Researcher: The target is a DNA polymerase beta-like N-terminal domain-containing protein from Chloroflexota.

Target sequence: MSNEEISSIFRELADLLIQKKENWFKIRSYRKVADEIDKLPVDLSVLSNENRLREIPGVGDAIEKKIKEILTTGKLQLIERLKSEIEEELIEKPR

Starting nanobody, numbered sequentially along the chain: QVQLQESGGGLVQAGGSLRLSCAASGRTGSIAIMGWFRQAPGKEREFVAAIVMGGGITYDADSVKGRFAISRDNAKNTVYLQMNSLKPEDTAVYYCAADVWVRIGGYRQWQLYWGQGTQVTVSS

The two are predicted to dock like this:
């Protein structure tokens, strides 16, 4: 999985969190991490295998776990949950 | 380069209303989100409300939901925080914030800008 594909997942997460009206700083942290991933000179899988994900600016414990989930499964379950919640809200409370 | 200038703070009785303003100047086309935070003495700065510039989506903290409303005047590059049904616990310094992106060397960089703050005091 390319760094661009992974950074795109974090940007999608940020957009979903805006729709869920999440905390400003949480949204911002995912956008920053996506930008930092795009700058990397090496694949995220290499950094993960070397236990060096925390060297990436903005990557703490929660974001490290998300990167590892994406690298191992190809997706992020949090995104699927947020999409499902947004769809359910549209059915229950139409605009 | 974005500069934020706040106004509208002051002293008000509980149950009263105030409207805060934040005028943005400089490269305002690069602002993605504008909003308000507040900080009471001895507490951490907390999120109050925000407006997303592209689509106008607004969101607010649970503690102010239904009482505060954020809005935007497109003609003035100004956001407003209408504060109704004020409570003593709303007493704080209110800060305007803007999250801005710029493209440097082909990469997007995010910069958070803050106003200097305006005092809101709600007396019982």
């Amino acid at each position: 999985m390319s760094n661009e594909e992974i950074s795109s997942i974090f940007r999608e997460l940020a957009d979903l969190l805006i729709q869920k009206k999440e905390n400003w700083f949480k949204i911002r942290s995912y956008r920053k991490v996506a930008d930092e991933i795009d700058k990397l000179p090496v694949d995220l899988s290499v950094l993960s295998n070397e236990n060096r994900l925390r060297e990436i600016p903005g990557v703490g414990d929660a974001i490290e776990k998300k990167i590892k989930e994406i690298l191992t499964t190809g997706k992020l379950q949090l995104i699927e949950r947020l999409k499902s919640e947004i769809e359910e809200e549209l059915i229950e409370k139409p605009r | 380069q974005v500069q934020l200038q706040e106004s509208g703070g002051g002293l008000v009785q509980a149950g009263g209303s105030l409207r805060l303003s934040c005028a943005a100047s400089g490269r305002t086309g690069s602002i993605a989100i504008m909003g308000w935070f507040r900080q009471a003495p001895g507490k951490e700065r907390e999120f109050v409300a925000a407006i997303v510039m592209g689509g106008g989506i607004t969101y607010d903290a649970d503690s102010v939901k239904g009482r505060f409303a954020i809005s935007r005047d497109n003609a003035k590059n100004t956001v407003y925080l209408q504060m109704n049904s004020l409570k003593p616990e709303d007493t704080a310094v209110y800060y305007c914030a803007a999250d801005v992106w710029v493209r440097i060397g082909g990469y997007r960089q995010w910069q958070l800008y803050w106003g200097q703050g305006t005092q809101v005091t709600v007396s019982s």

Modeller: All the structures and outcomes here are computed predictions, not measurements.

Researcher: The first round changes the binder from A to G at position 32 in CDR1 and Y to W at position 59 in CDR2. A32 grazes target R31, and Y59 rests against target K21 and E22. How does this alter recognition?

Modeller: Predicted recognition improves greatly, making this the current lead. G32 has no stable contact, while W59 lies against K21 and hydrogen-bonds to the E22 backbone. Binder T58 gains a backbone hydrogen bond to K21, and binder W101 reaches target R11. The larger ring may suit the target's loop, but either substitution could be responsible.

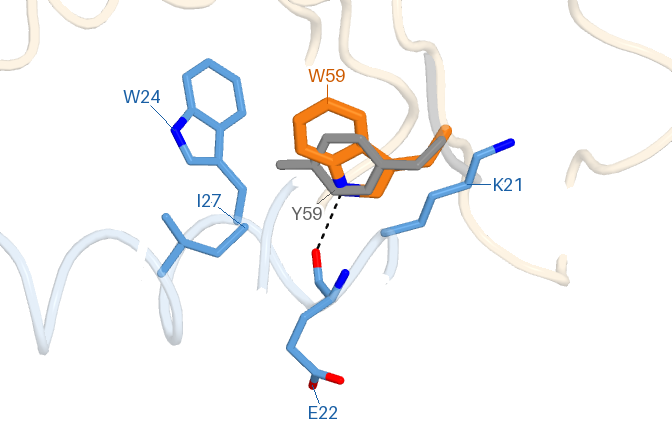
Y to W at position 59 near target K21, E22 and W24, with the old side chain gray, the new one orange and target residues blue. Dashes in these pictures mark polar contacts in a single prediction; a bond that most other predictions lack is treated as absent in the text.

Researcher: Next is W to Y at position 110 in CDR3. W110 lies against target R31, and its backbone hydrogen-bonds to target D35. Would this tighten or loosen the grip?

Modeller: Loosen it considerably, in the prediction. Y110 still meets both residues, but the binder loses contacts elsewhere, including T58 with target K21 and W101 with target R11. Tryptophan's broader ring may seat the loop better against the arginine.

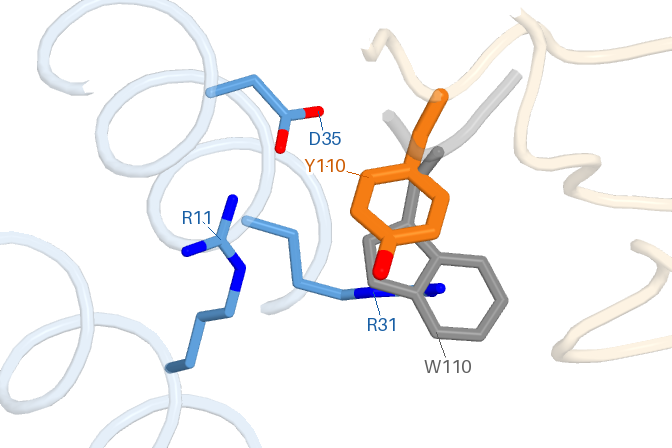
W to Y at position 110, with target R11, R31 and D35.

Researcher: Now combine W to Y at position 110 with R to S at position 108, where the CDR3 arginine only brushes target D35. What happens to engagement?

Modeller: Probably much weaker engagement. S108 makes only glancing contacts. Y110 hydrogen-bonds to target R31, but its backbone bond to D35 is gone. Serine evidently does not make up for losing the tryptophan.

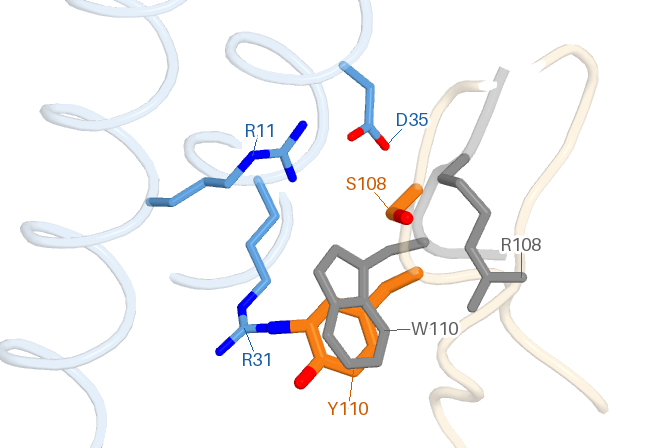
W to Y at position 110 and R to S at position 108, with target R11, R31 and D35.

Researcher: Take M to R at position 53 in CDR2 and Q to Y at position 111 in CDR3. M53 has no lasting contact, and Q111 skims target R28. Is the binder likely to be stickier?

Modeller: No, it is predicted to be far less sticky. Neither new side chain gains a partner, and binder W101 leaves target R11. Added positive charge could be unwelcome on this arginine-rich surface, but the contacts don't settle the cause.

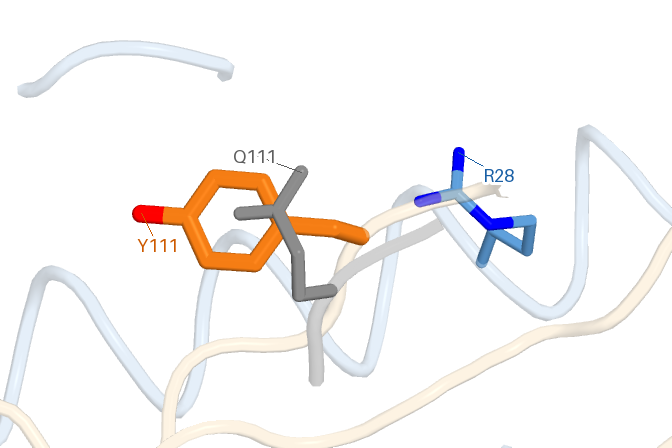
Q to Y at position 111, with target R28.

Researcher: Consider W to M at position 59, replacing the residue that touches target K21 and bonds to the E22 backbone. Is this variant worse than the current lead?

Modeller: No, their predicted binding is comparable, and W59 stays. M59 keeps the K21 contact without the hydrogen bond, while binder D99 and L112 settle against target W24. That suggests the bond is dispensable, and a flexible nonpolar side chain can cover the lysine's hydrocarbon stem adequately.

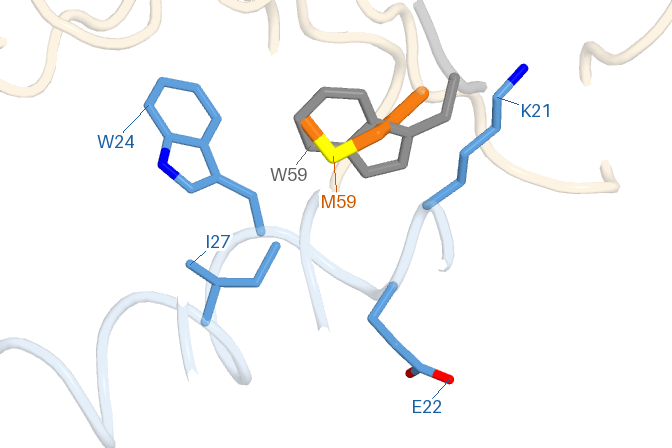
W to M at position 59, with target K21, E22 and W24.

Researcher: This round has I to V at position 33 in CDR1 and W to Y at position 101 in CDR3. I33 touches target I18 and W24, and W101 leans on target R11. True or false: the variant would outperform the current lead.

Modeller: False, it is expected to underperform by a wide margin. V33 keeps W24 but loses I18, and Y101 hardly reaches R11. Both side chains shrink, so lost packing is a plausible cause, though their shares can't be separated.

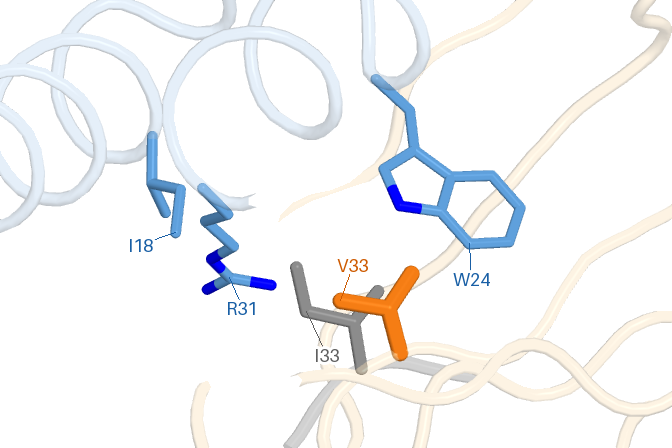
I to V at position 33, with target I18 and W24.

Researcher: Next come T to P at position 58 in CDR2 and Q to E at position 109 in CDR3. The T58 backbone bonds to target K21, while Q109 touches target D35 and hydrogen-bonds to target K39. How does recognition change?

Modeller: It worsens sharply in the prediction. Proline, which has no backbone NH, loses the K21 bond. E109 forms a salt bridge with K39 but brings negative charge close to D35. Either the lost bond or the repulsion may outweigh the bridge.

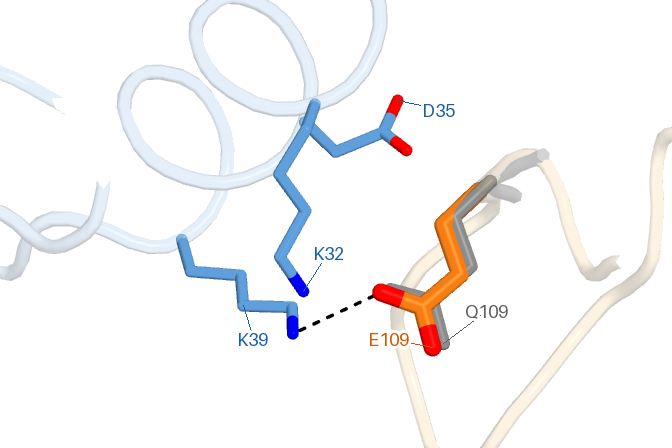
Q to E at position 109, with target D35 and K39.

Researcher: What about W to Y at position 59, beside target K21 and E22, with V to A at position 100, a CDR3 residue with no consistent contact? Tighter or looser?

Modeller: Much looser, by prediction. No reliable binding arrangement emerges, so there are no new contacts to interpret. Tyrosine may fit worse than tryptophan or methionine, or V100 may support the shape of CDR3.

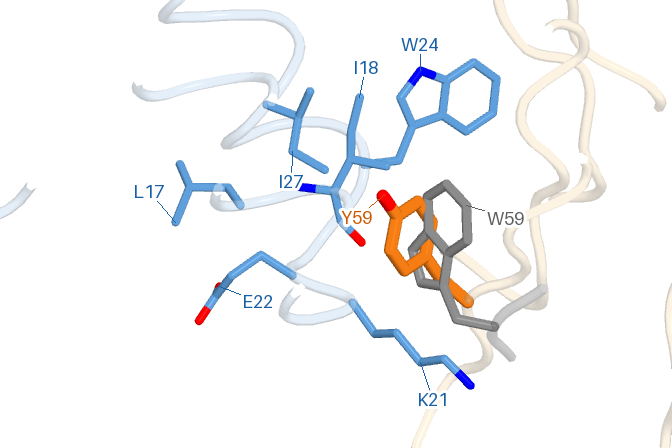
W to Y at position 59, with target K21, E22 and W24.

Researcher: Pair W to Y at position 59 instead with Q to R at position 111, where the glutamine skims target R28. What follows for engagement?

Modeller: Probably far weaker engagement, again with no dependable placement of the binder. The shared tyrosine is a suspect, but it is not isolated, and an arginine near target R28 could be repelled.

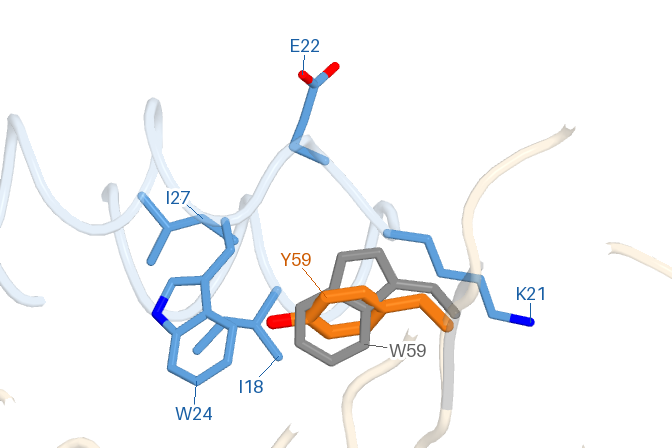
W to Y at position 59, with target I18, K21 and E22.

Researcher: Now G to D at position 32, where the glycine has no stable partner. Does that make the binder stickier?

Modeller: No, likely much less sticky. D32 forms a salt bridge with target R31, yet binder W101 loses target R11 and binder Q109 loses its bond to target K39. The new pairing may pull CDR3 out of position, or CDR1 may need glycine's flexibility.

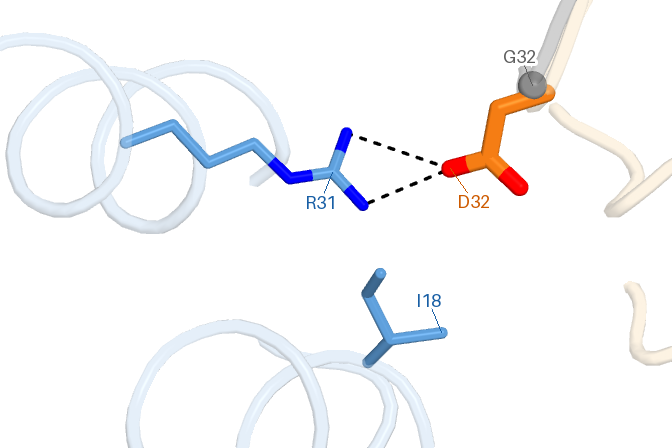
G to D at position 32, with target I18 and R31.

Researcher: The next substitution is I to L at position 57 in CDR2, which sits against target K21. Is it worse at binding?

Modeller: No, the two are predicted to be comparable, so I57 remains. L57 keeps K21 and also touches target I18. These similarly sized nonpolar residues seem to do the same job.

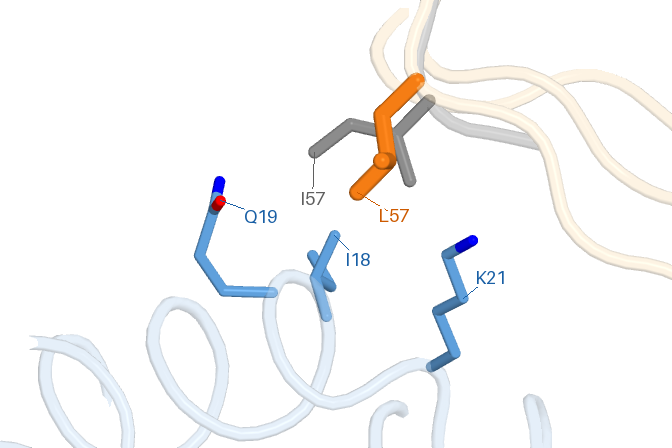
I to L at position 57, with target I18, Q19 and K21.

Researcher: Then take I to R at position 57 and L to W at position 112 in CDR3. The old residues contact target K21 and R28, respectively. True or false: this would beat the current lead.

Modeller: False, it is predicted to fall far behind, and the complex has no trustworthy arrangement. Arginine beside a lysine could cause repulsion, and tryptophan could crowd R28, but both are conjectures.

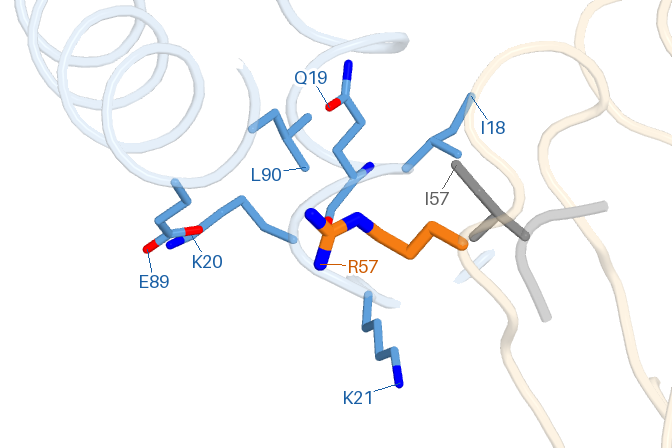
I to R at position 57, with target I18, Q19 and K21.

Researcher: Consider I to L at position 31 in CDR1, which has no persistent contact with the target. What does that do to recognition?

Modeller: Predicted recognition improves, and this becomes the current lead. L31 has no persistent contact either, so the interface doesn't explain the gain. An effect on the shape of CDR1 is possible.

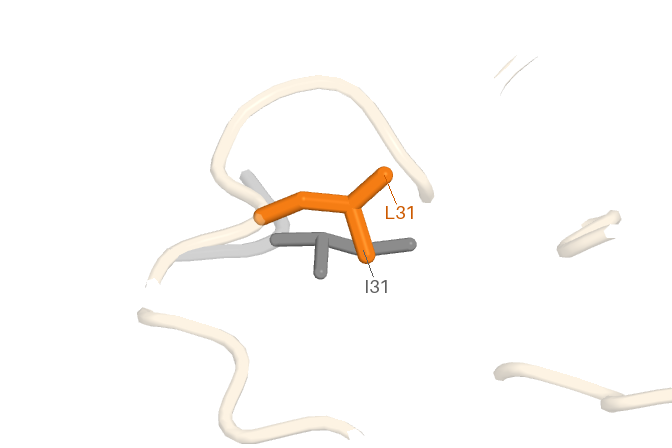
I to L at position 31, with no target residue near enough to draw.

Researcher: Next are T to S at position 58 and R to S at position 108. T58 has its backbone bond to target K21, and R108 now grazes target R11 and D35. Would the grip tighten or loosen?

Modeller: It is expected to tighten, and both serines join the current lead. S58 preserves the backbone bond, and S108 only brushes D35. Removing positive charge near R11 might help, but neither substitution is isolated. The earlier drop with S108 probably reflects its partner, Y110.

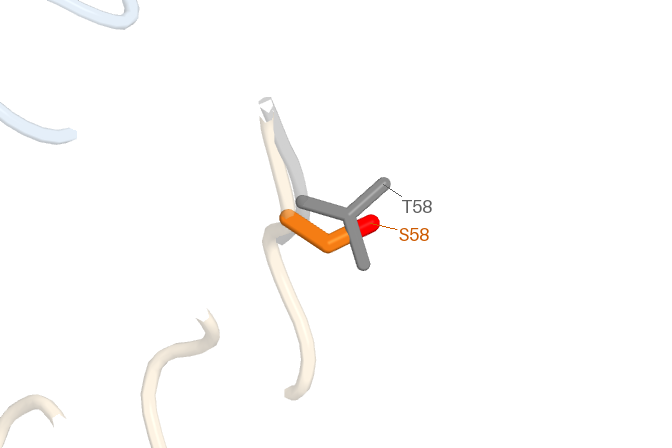
T to S at position 58, with no target residue near enough to draw.

Researcher: Now G to R at position 35 in CDR1 and D to Y at position 99 in CDR3. Binder G35 lightly touches target W24, while D99 hydrogen-bonds to W24 and forms a salt bridge with target R28. What is the consequence for engagement?

Modeller: Probably weaker engagement, with the binder in a different pose. R35 pairs with target E89 and touches L90, while Y99 meets target Q19 and E89. Filling the space beside W24, losing the R28 bridge, or both, may dislodge the original fit.

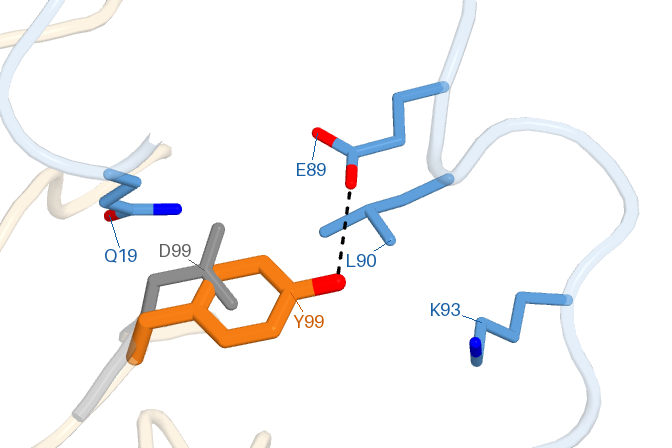
D to Y at position 99, with the old binder overlaid on the new pose, near target Q19, E89 and L90.

Researcher: What about G to K at position 35, again beside target W24, with W to D at position 110, removing the ring against target R31? Is that stickier?

Modeller: No, it is predicted to be much less sticky, and the pose shifts here too. K35 reaches target Q19, L90 and R95, and D110 forms a salt bridge with target K21. These contacts apparently cannot replace the original ones around W24 and R31.

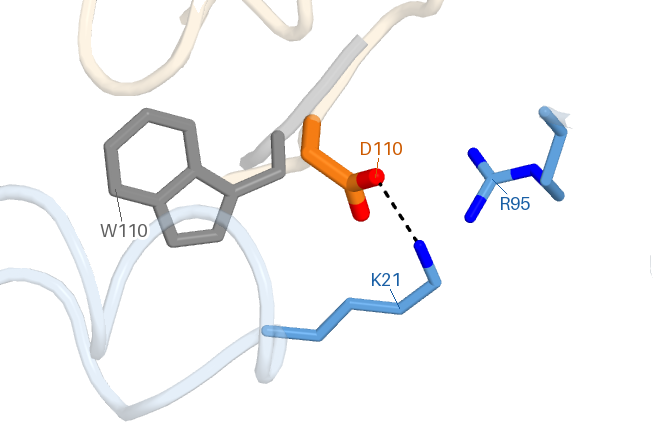
W to D at position 110, with the old binder overlaid on the new pose, near target K21 and R95.

Researcher: This round has A to V at position 98 and Y to E at position 107, both in CDR3. A98 grazes target W24, and Y107 lies across target D38 and K39. Is the variant worse?

Modeller: Yes, far worse in predicted binding. V98 still only grazes W24, and E107 loses D38 and scarcely meets K39. Replacing an aromatic surface with an acid near D38 may be costly, though valine's extra bulk could also matter.

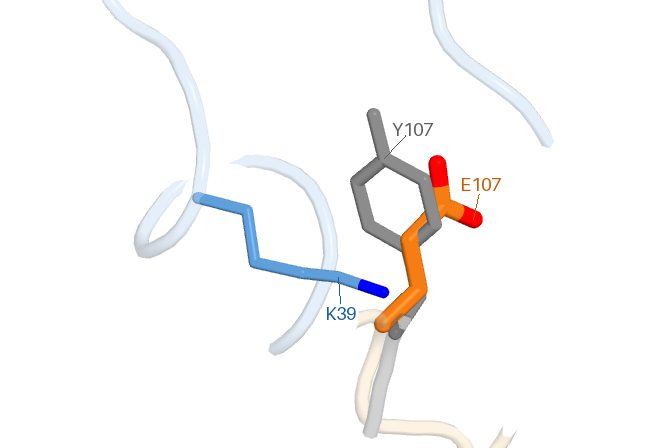
Y to E at position 107, with the old binder overlaid on the new pose, near target K39.

Researcher: Take Y to F at position 107, over the same D38 and K39, with S to F at position 108, which brushes target D35. True or false: this would outperform the current lead.

Modeller: False, they are predicted to tie, so neither is kept. F107 holds K39 but not D38, and F108 remains peripheral. The ring at 107 seems to matter more than its hydroxyl, unless the two substitutions offset each other.

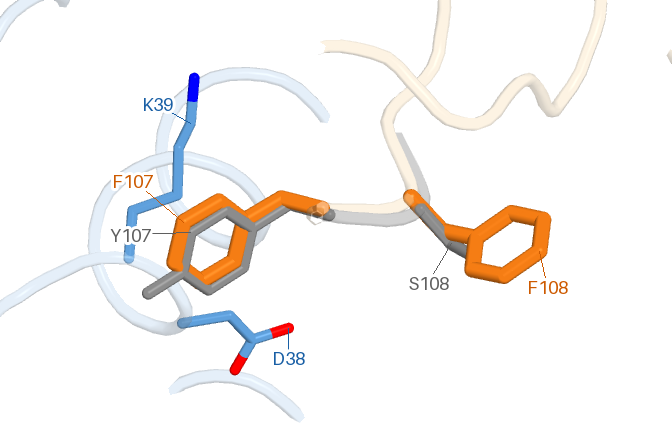
Y to F at position 107 and S to F at position 108, with target D38 and K39.

Researcher: How does G to P at position 35, where the glycine lightly touches target W24, alter recognition?

Modeller: Predicted recognition worsens. P35 presses against W24, but binder A50 and A97 lose contact with that ring and D99 loses its hydrogen bond to it. Glycine probably leaves room for W24 to settle in, consistent with the displaced poses of the arginine and lysine variants.

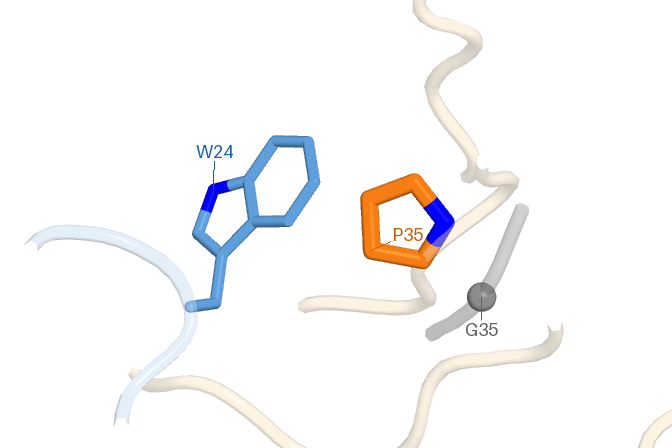
G to P at position 35, with target W24.

Researcher: Which design is best overall?

Modeller: The one carrying L31, G32, S58, W59 and S108. Its predicted binding is far better than the starting design's, and its modelled interface is confident.

Its sequence: QVQLQESGGGLVQAGGSLRLSCAASGRTGSLGIMGWFRQAPGKEREFVAAIVMGGGISWDADSVKGRFAISRDNAKNTVYLQMNSLKPEDTAVYYCAADVWVRIGGYSQWQLYWGQGTQVTVSS

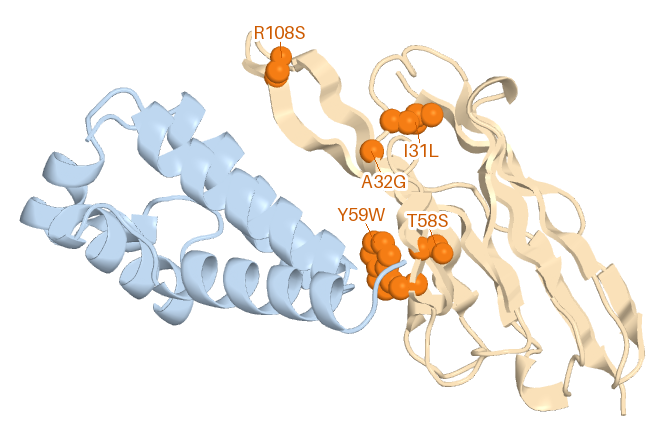
The whole final complex, with the target pale blue, the binder pale orange and side chains that differ from the start as orange spheres.

Researcher: What does this target want from a binder?

Modeller: The predictions favor a nonpolar pocket for target W24, lined by binder I33, F37, F47, A50 and A97, with glycine at 35 leaving space. Binder F37, L112 and W114 cover neighbouring target F25, and an acid at binder position 99 bonds to both W24 and R28.

Along the target's K21 loop, they favor isoleucine or leucine at binder position 57, serine or threonine at 58, and tryptophan or methionine at 59. In CDR3, they favor W110 against target R31, W101 against R11, an aromatic ring at 107 against K39, and neutral Q109 between D35 and K39. Away from direct contact, they prefer leucine at binder position 31 and glycine over aspartate at 32.

They argue against filling the W24 pocket, shrinking the CDR3 tryptophans, or adding charges just to make salt bridges, since every variant with a new bridge is predicted to bind worse. The clearest evidence is at binder positions 31, 32, 35, 57, 59 and 110, where substitutions appear alone.